Interviewer: What chemical problem does this site pose for an antibody?

Designer: The target is the head-tail adaptor from Rhodothalassium salexigens, possibly one domain of it. The face in question sets several arginines around an exposed tryptophan, with a histidine and some prolines nearby. A binder has to answer positive charge and cover greasy, flat surface at the same time. All the structures here are computed, and every verdict on binding comes from a model rather than from an experiment.

Interviewer: Here are the sequences, with each antibody chain numbered sequentially from its own first residue.
Target: MSRSADRSVRDPGRLHVRATWLKAVAEDDTAGGRALSYAPQGPLWISAEPGRASETVRAGRPCLVRPWTVRCRFTDPHPAPGDRLTAPGHVLDLRAVLDPTGRRLWLAIDAEEICAP
Starting antibody, heavy and light chains: VH: DVQLQESGPSLVKPSQTLSLTCSVTGDYDEMDVYSWIRKFPGNRLEYMGYVFLGENKFYNPSLKSRISITRDTSKNQYYLDLNSVTTEDTATYYCANNQDFYWGQGTLVTVSA VL: DIVLTQSPATLSVTPGNSVSLSCRASQSIYTFLHWYQQKSHESPRLLIKAAKTLMSGIPSRFSGSGSGTDFTLSINSVETEDFGMYFCQQDLPDLLTFGGGTKLEIK

Predicted structure:
Amino acid sequence: MSRSADRSVRDPGRLHVRATWLKAVAEDDTAGGRALSYAPQGPLWISAEPGRASETVRAGRPCLVRPWTVRCRFTDPHPAPGDRLTAPGHVLDLRAVLDPTGRRLWLAIDAEEICAP
Amino acid sequence: DVQLQESGPSLVKPSQTLSLTCSVTGDYDEMDVYSWIRKFPGNRLEYMGYVFLGENKFYNPSLKSRISITRDTSKNQYYLDLNSVTTEDTATYYCANNQDFYWGQGTLVTVSA
Amino acid sequence: DIVLTQSPATLSVTPGNSVSLSCRASQSIYTFLHWYQQKSHESPRLLIKAAKTLMSGIPSRFSGSGSGTDFTLSINSVETEDFGMYFCQQDLPDLLTFGGGTKLEIK
Repeated sequence: MSRSADRSVRDPGRLHVRATWLKAVAEDDTAGGRALSYAPQGPLWISAEPGRASETVRAGRPCLVRPWTVRCRFTDPHPAPGDRLTAPGHVLDLRAVLDPTGRRLWLAIDAEEICAP
Repeated sequence: DVQLQESGPSLVKPSQTLSLTCSVTGDYDEMDVYSWIRKFPGNRLEYMGYVFLGENKFYNPSLKSRISITRDTSKNQYYLDLNSVTTEDTATYYCANNQDFYWGQGTLVTVSA
Repeated sequence: DIVLTQSPATLSVTPGNSVSLSCRASQSIYTFLHWYQQKSHESPRLLIKAAKTLMSGIPSRFSGSGSGTDFTLSINSVETEDFGMYFCQQDLPDLLTFGGGTKLEIK
């Protein structure tokens, strides 16, 4: 049986935390394709707002996905789409990373969380 | 640019509370994290703690019962209160940005009778 | 607590020679290590972020390397303005800690 009793998606709250930024690194797999791994880059202080989770289909299977709107100070280097942010109980997949003013002050990040089955 | 300035008394008596202010001016961001760090005689550095967005605070366990770090967002000032000081709290106290790691000038506080 | 051990404690060097400063962590800190320079009567100045990233305005003779537990700050062809204290700092969640420092002095 799966460990379905851990349903962190049921009690989302905003995250005002020191997260860890993980950079996506493409690696060759044993099947001759490319697989992703994640290399820790450093802490990132975030303010993240959860959105409403919804069901979708990924790789032919239903899963529950929660969007997150994330804000942090601008850094150089900084996260890119495809990277991750981790915090206790959360893994956020980054979909967009923008410097909305162009002034290198803060980053607006659109992220998703696949909620555990 | 952002400027950090520590201020407060240079001499404090044992058993009193040491209170310092960090004033942050310039193009700061509300998402900035500022912390207190002290340098003892003999060049040993000790991280004291931070406050982030009001609800996320961290205090060095060796100081936990004595330390308080607070923020006044209207003045963009950060405060350090260290209770029940002894001569071993004599140090140069710095505030620093906890993301870009730039530091204020520091202020020497001597604890003596 | 994560202990950072810097060696040597004092390093005497003739200007023009190259040096390496060591920082060792008591457990893996990945690349979450920063290097600072502090000259007399000045505040610490960040030189290297995240083990290897040279900060803007820092001369290219400075470089950083390492990951995990062993880290090195290298100064290629030391100049007279480089003398002073050098500290490493780890930046993992929880308590940030500093090394004991290396004093770089003229021989």
The start is the first parent sequence. What does heavy p.Asp100Lys alter?

Designer: Asp100 sits in the third heavy loop, where it forms a salt bridge with the target's Arg73. The mutant is predicted to bind far worse, so the parent sequence stands. The model finds no placement it trusts, so there are no new contacts to read. The likely reason is charge: lysine is positive, like the arginine it would face.

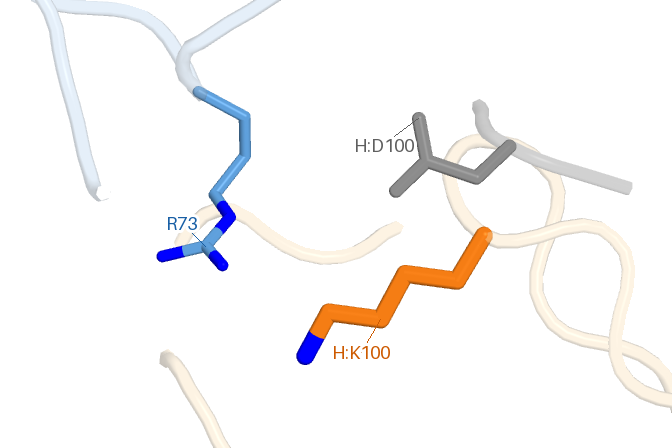
Heavy p.Asp100Lys beside target Arg73, with the old side chain in gray, the new one in orange and the target residue in blue. Dashes in these pictures mark polar contacts in a single prediction; only those that persist from model to model count as bonds in the text.

Interviewer: Next, heavy p.Gln99His together with heavy p.Asp100Lys. What do the old residues do?

Designer: Gln99 lies against the target's Trp45 and Arg73, and Asp100 pairs with Arg73. This double mutant comes out far behind in the prediction, and the parent sequence is kept. Again no trustworthy pose emerges. The lysine alone already fares badly, so the pair says little about histidine at position 99.

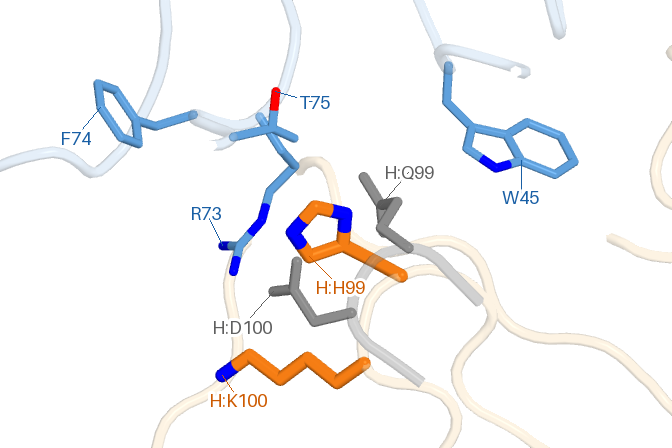
Heavy p.Gln99His and p.Asp100Lys, drawn with target Trp45, Arg73, Phe74 and Thr75.

Interviewer: And heavy p.Gln99Glu by itself, with Asp100 intact?

Designer: The starting glutamine is neutral and polar, and touches Trp45 and Arg73. The predicted effect of glutamate is strongly negative, and the change is dropped. That is instructive, because an acid near an arginine sounds attractive on paper. The model settles on no reliable pose, so the contacts can't explain the result.

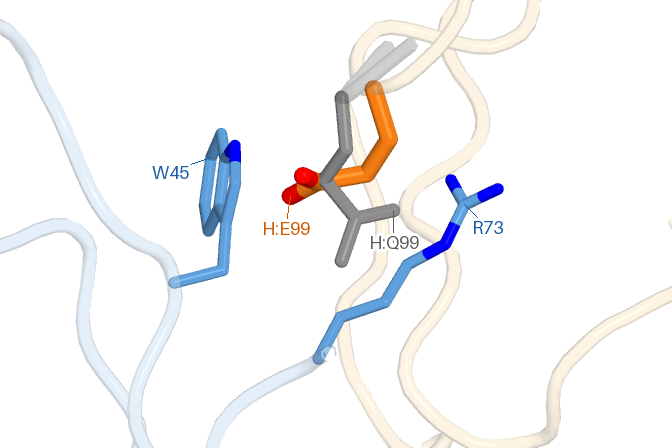
Heavy p.Gln99Glu with target Trp45 and Arg73.

Interviewer: Heavy p.Gly54Asp moves to the second heavy loop. What is there beforehand?

Designer: Gly54 has no lasting contact with the target. The mutant is predicted to improve binding, so Asp54 joins the parent sequence. The new aspartate makes no steady contact either, though heavy Met31 now rests on Arg73. One possible reason is general attraction between an added negative charge and an arginine-rich face, but the contacts don't prove it.

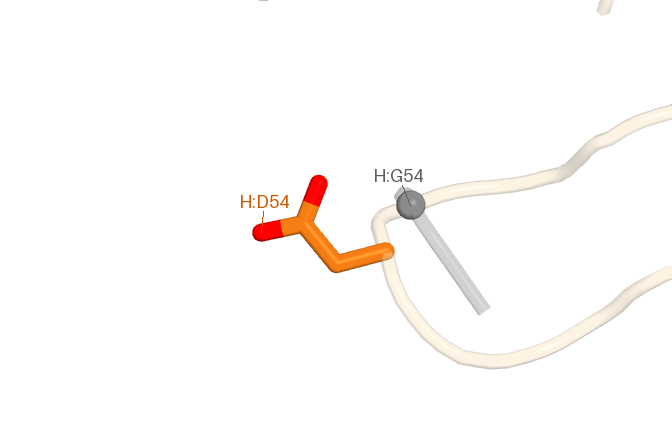
Heavy p.Gly54Asp, with no target residue close enough to be drawn.

Interviewer: Now heavy p.Val33Ala, in the first heavy loop?

Designer: Val33 presses its small greasy side chain against Trp45. Trimming it to alanine is predicted to impair binding severely, and valine stays. The model offers no dependable pose for the mutant. Alanine has less hydrophobic surface to set against the tryptophan, which probably matters here.

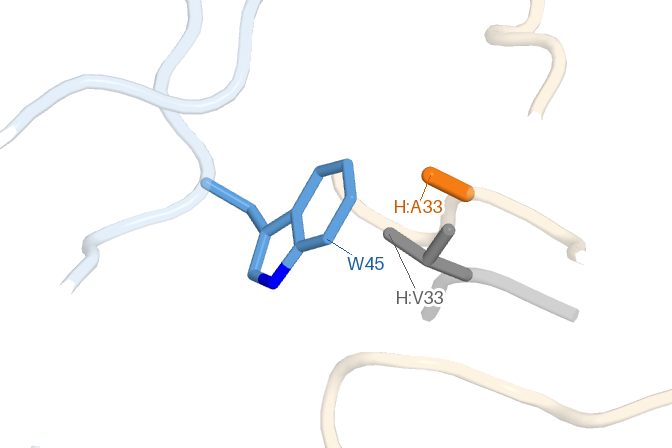
Heavy p.Val33Ala with target Trp45.

Interviewer: What about heavy p.Asn56Ser?

Designer: Asn56 hydrogen-bonds to the backbone of the target's His16 and also lies against that residue. The serine mutant ranks far lower in the model, and the parent sequence is unchanged. Ser56 still touches His16 but loses the hydrogen bond. Asp54 picks up one to His16, while Glu55 gives one up. Gln99 gains contact with Arg73, whereas Met31 leaves Arg73 and Leu53 leaves His16. With gains and losses so mixed, the contacts don't account for such a large drop.

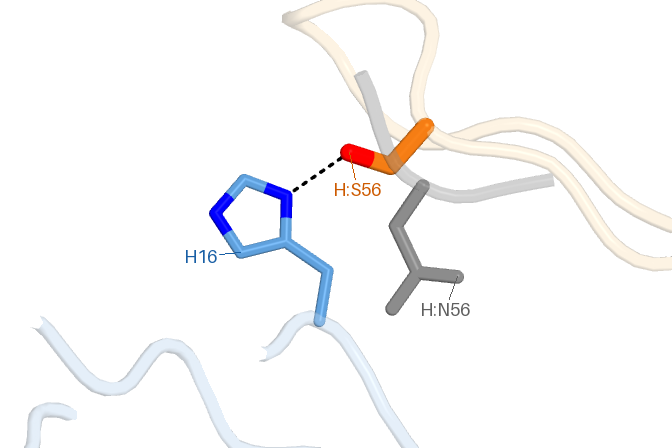
Heavy p.Asn56Ser with target His16, the old binder laid onto the new pose.

Interviewer: Heavy p.Leu53Phe swaps one hydrophobic residue for another. What does the leucine touch?

Designer: Leu53 rests on His16. The phenylalanine mutant comes out ahead in the prediction and becomes the parent sequence, alongside Asp54. The whole pose shifts: Phe53 now meets Ser47, Met31 reaches Cys72 and Trp106, and Asp54 gains a hydrogen bond to His16. There is a price, since heavy Glu30 loses its salt bridge with Arg71 and Met31 leaves Ile46 and Ser47. The larger aromatic side chain may simply cover more surface.

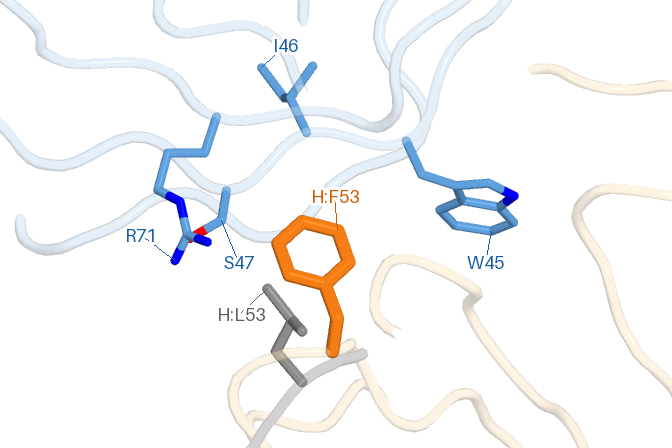
Heavy p.Leu53Phe with target Trp45, Ile46, Ser47 and Arg71, the old binder laid onto the new pose.

Interviewer: Turning to the light chain, what does p.Asp91Ile replace?

Designer: Light Asp91, in the third light loop, forms a salt bridge with the target's Arg18 and also touches Pro43. The isoleucine mutant is predicted to bind much worse, so aspartate remains. No confident placement results. Isoleucine carries no charge to pair with Arg18, which is the plainest explanation.

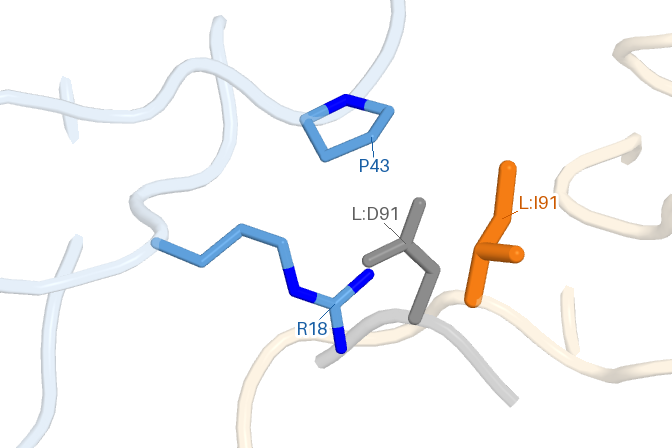
Light p.Asp91Ile with target Arg18 and Pro43.

Interviewer: Heavy p.Asp29Asn also removes an acid. What is Asp29's role?

Designer: It lies against Arg73 and forms a salt bridge with it. Here the model sees essentially no difference, and without a gain the parent sequence keeps its aspartate. Asn29 still touches Arg73 but no longer pairs with it by charge. Heavy Asp32 and Asp100 also engage that arginine, so this particular charge may be partly redundant.

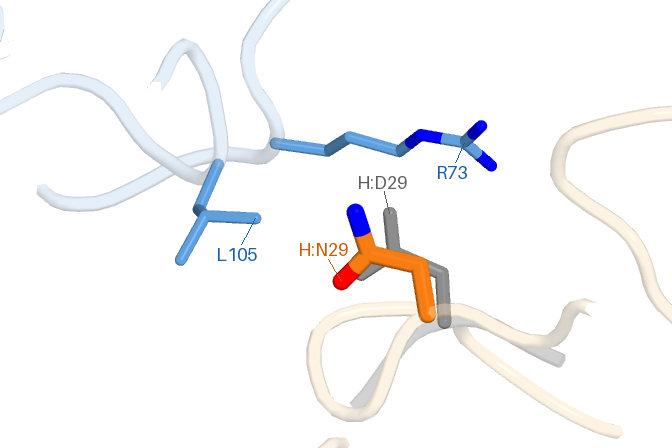
Heavy p.Asp29Asn with target Arg73 and Leu105.

Interviewer: The next mutant joins heavy p.Asn56Gly to light p.Asp94Glu. What do those positions contribute?

Designer: Asn56 hydrogen-bonds to His16 and lies against it, while light Asp94 only grazes Val17 and Pro88. Together the two changes are predicted to bind better, and both enter the parent sequence. Gly56 keeps just a marginal contact with His16. Glu94 settles against Pro88, and heavy Phe52 adds a contact with Ile46. Glutamate's longer side chain may help it reach the proline, but nothing here separates the two changes, so neither earns the credit.

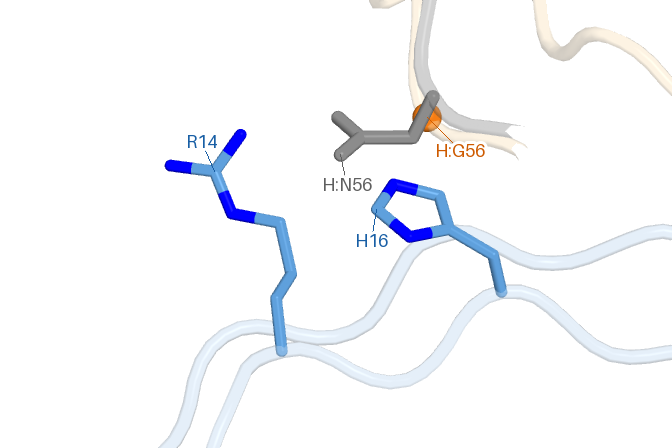
Heavy p.Asn56Gly with target Arg14 and His16.

Interviewer: Then heavy p.Asp54Arg with light p.Leu96Ile. What is at stake?

Designer: By now Asp54 is busy: it has a salt bridge with Arg14, hydrogen bonds to His16 and Ser47, and contact with His16. Light Leu96 touches Arg18 and Trp45. The double mutant is predicted to impair binding badly, and neither change is kept. Arg54 finds no steady partner, and Ile96 holds Arg18 but loses Trp45. The pose moves too: Met31 leaves Arg73 and Trp106 for Ser47, and Phe53 leaves Ser47. Glu55 gains contact with His16, and the backbone of light Asp91 hydrogen-bonds to Arg18. Putting a positive charge near Arg14 is a likely fault, though the pair doesn't isolate it.

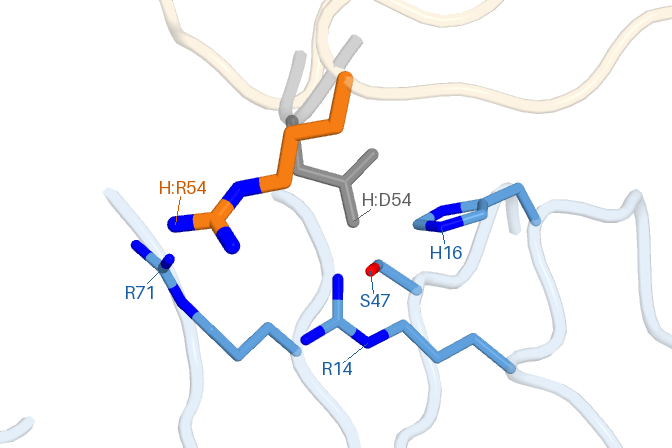
Heavy p.Asp54Arg with target Arg14, His16, Ser47 and Arg71.

Interviewer: Heavy p.Val33Ala returns, now on the updated parent sequence. Does Val33 still do the same job?

Designer: Yes, it still presses on Trp45. The mutant again ranks far lower in the model, and valine is retained. This time there is a pose to inspect. Ala33 still touches Trp45, but the binder shifts: Met31 loses Arg73, Phe53 loses Arg71 and light Pro93 loses Val17. The smaller side chain probably fills the space against the tryptophan less well.

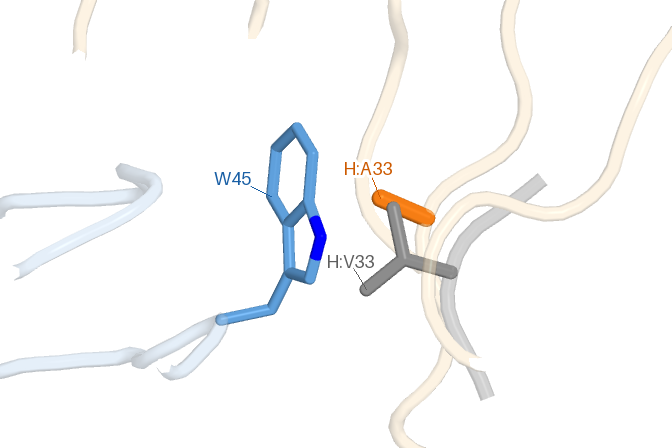
Heavy p.Val33Ala on the updated parent sequence, with target Trp45.

Interviewer: What does light p.Tyr30Gly take away?

Designer: Tyr30, in the first light loop, lies against Pro40. Its removal is predicted to make binding worse, by a clear but not extreme margin, so tyrosine stays. Gly30 has no steady contact, and neighbouring light Phe32 lets go of Pro40 and Gln41. Glycine has no side chain to offer the proline, which fits the loss.

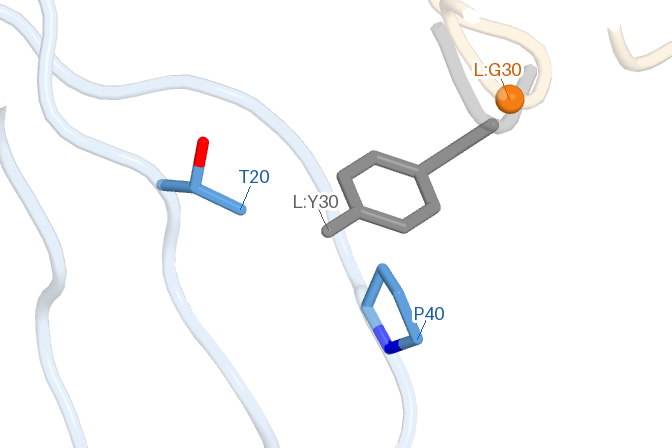
Light p.Tyr30Gly with target Thr20 and Pro40.

Interviewer: Heavy p.Phe53Leu restores the starting residue at that position. What would it give up?

Designer: Phe53 now touches Ser47 and Arg71. The mutant comes out behind in the prediction, and phenylalanine remains. Leu53 goes back to His16, while Met31 loses Trp106 and light Pro93 loses Val17. Tested in both directions, the position favors phenylalanine, plausibly for its larger aromatic surface.

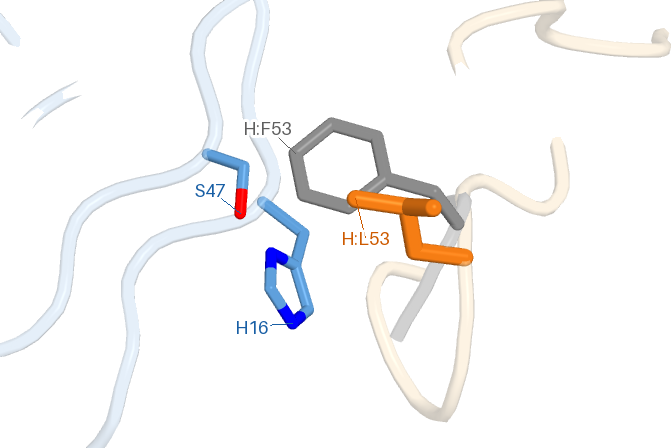
Heavy p.Phe53Leu with target His16 and Ser47, the old binder laid onto the new pose.

Interviewer: Light p.Pro93Leu keeps a hydrophobic residue. What does the proline touch?

Designer: It covers Val17, Arg18 and Pro88. The predicted effect of leucine is strongly negative, and the change is rejected. Leu93 only brushes Arg18. Gln99 gains Trp45 and the backbone of light Asp91 gains a hydrogen bond to Arg18, but the backbone of heavy Asn98 loses its hydrogen bond to Trp45. Being hydrophobic is evidently not enough; proline's rigidity may help hold this loop in place.

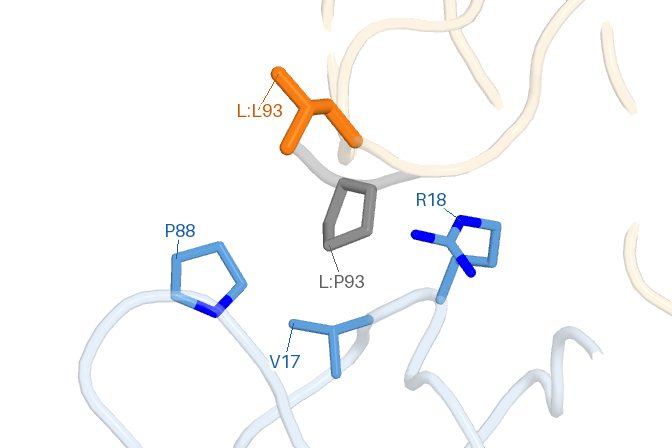
Light p.Pro93Leu with target Val17, Arg18 and Pro88.

Interviewer: And heavy p.Tyr50Asn?

Designer: Tyr50 sets its aromatic ring against Trp45. The asparagine mutant is predicted to bind worse, and the parent sequence holds. Asn50 still touches Trp45, yet on the light chain Asp91 loses its packing on Arg18 and Pro93 loses Val17. Asparagine is smaller and not aromatic, so it probably makes a poorer partner for tryptophan.

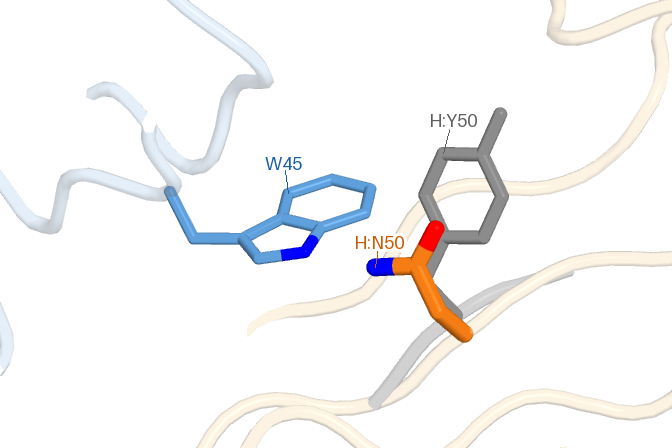
Heavy p.Tyr50Asn with target Trp45.

Interviewer: What about heavy p.Phe52Gly combined with light p.Asp91Asn?

Designer: Phe52 spans His16, Val17, Trp45 and Ile46, while light Asp91 pairs with Arg18 and touches Pro43. The double mutant ranks far lower in the prediction, and both original residues stay. Gly52 makes no lasting contact. Asn91 keeps a hydrogen bond to Arg18 but not the salt bridge, and the backbone of light Leu92 adds another hydrogen bond there. Elsewhere Phe53 loses Arg71, the backbone of Asn98 loses its bond to Trp45, and Pro93 loses Val17. Losing a large aromatic side chain likely hurts, but the shares of the two changes can't be separated.

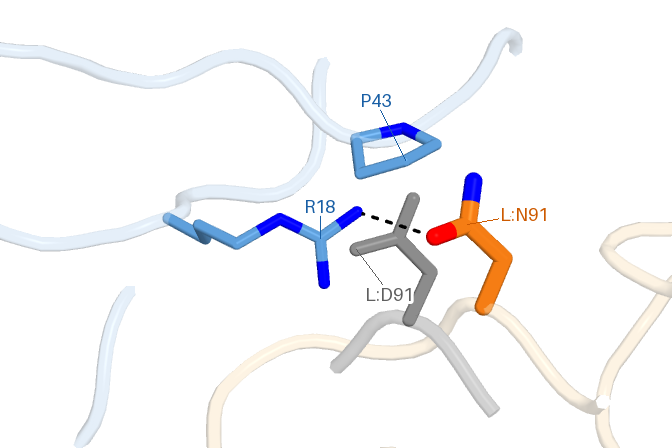
Light p.Asp91Asn with target Arg18 and Pro43.

Interviewer: Which design stands as the overall best?

Designer: It is the parent sequence carrying heavy p.Gly54Asp, p.Leu53Phe and p.Asn56Gly with light p.Asp94Glu. It is predicted to bind far better than the start.
Best design, heavy and light chains: VH: DVQLQESGPSLVKPSQTLSLTCSVTGDYDEMDVYSWIRKFPGNRLEYMGYVFFDEGKFYNPSLKSRISITRDTSKNQYYLDLNSVTTEDTATYYCANNQDFYWGQGTLVTVSA VL: DIVLTQSPATLSVTPGNSVSLSCRASQSIYTFLHWYQQKSHESPRLLIKAAKTLMSGIPSRFSGSGSGTDFTLSINSVETEDFGMYFCQQDLPELLTFGGGTKLEIK

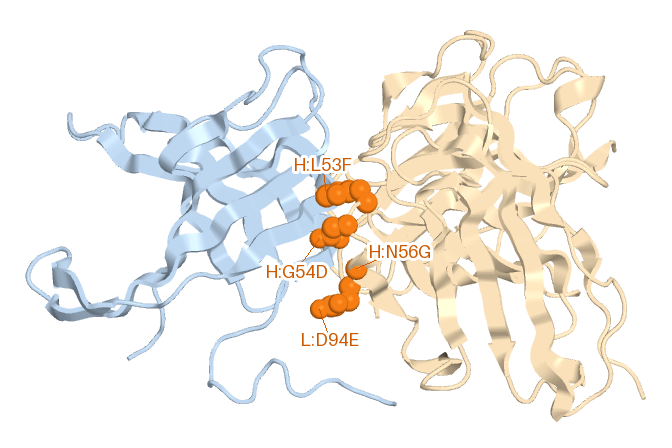
The whole final complex, with the target in pale blue, the binder in pale orange and the side chains that differ from the start as orange spheres.

Interviewer: So what does this target want from a binder?

Designer: The predictions favor acids facing the arginines. Heavy Asp100 answers Arg73 and light Asp91 answers Arg18; replacing either one alone costs a great deal. Heavy Asp54 is worth adding, and it ends up paired with Arg14. Not every acid counts equally, though: Asp29 tolerates asparagine, and glutamate at position 99 fares badly, so the neutral glutamine is the safer choice there.

Around Trp45, the model favors well-fitted hydrophobic and aromatic side chains: Val33, Tyr50 and probably Phe52, which is tested only in a pair. Phe53 is preferred over leucine near Ser47 and Arg71. On the light chain, Tyr30 suits Pro40, and Pro93 suits the patch formed by Val17, Arg18 and Pro88.

Some questions stay open. At heavy position 56, serine does badly in one parent sequence, while glycine appears in a successful pair in another, so no simple rule holds. Glu94 belongs to that same pair, and its own value is unknown.

What to avoid is clearer: lysine at heavy 100, probably arginine at 54, and trimming the side chains that cover Trp45 and Pro40. Whether any of these antibodies really binds remains unknown.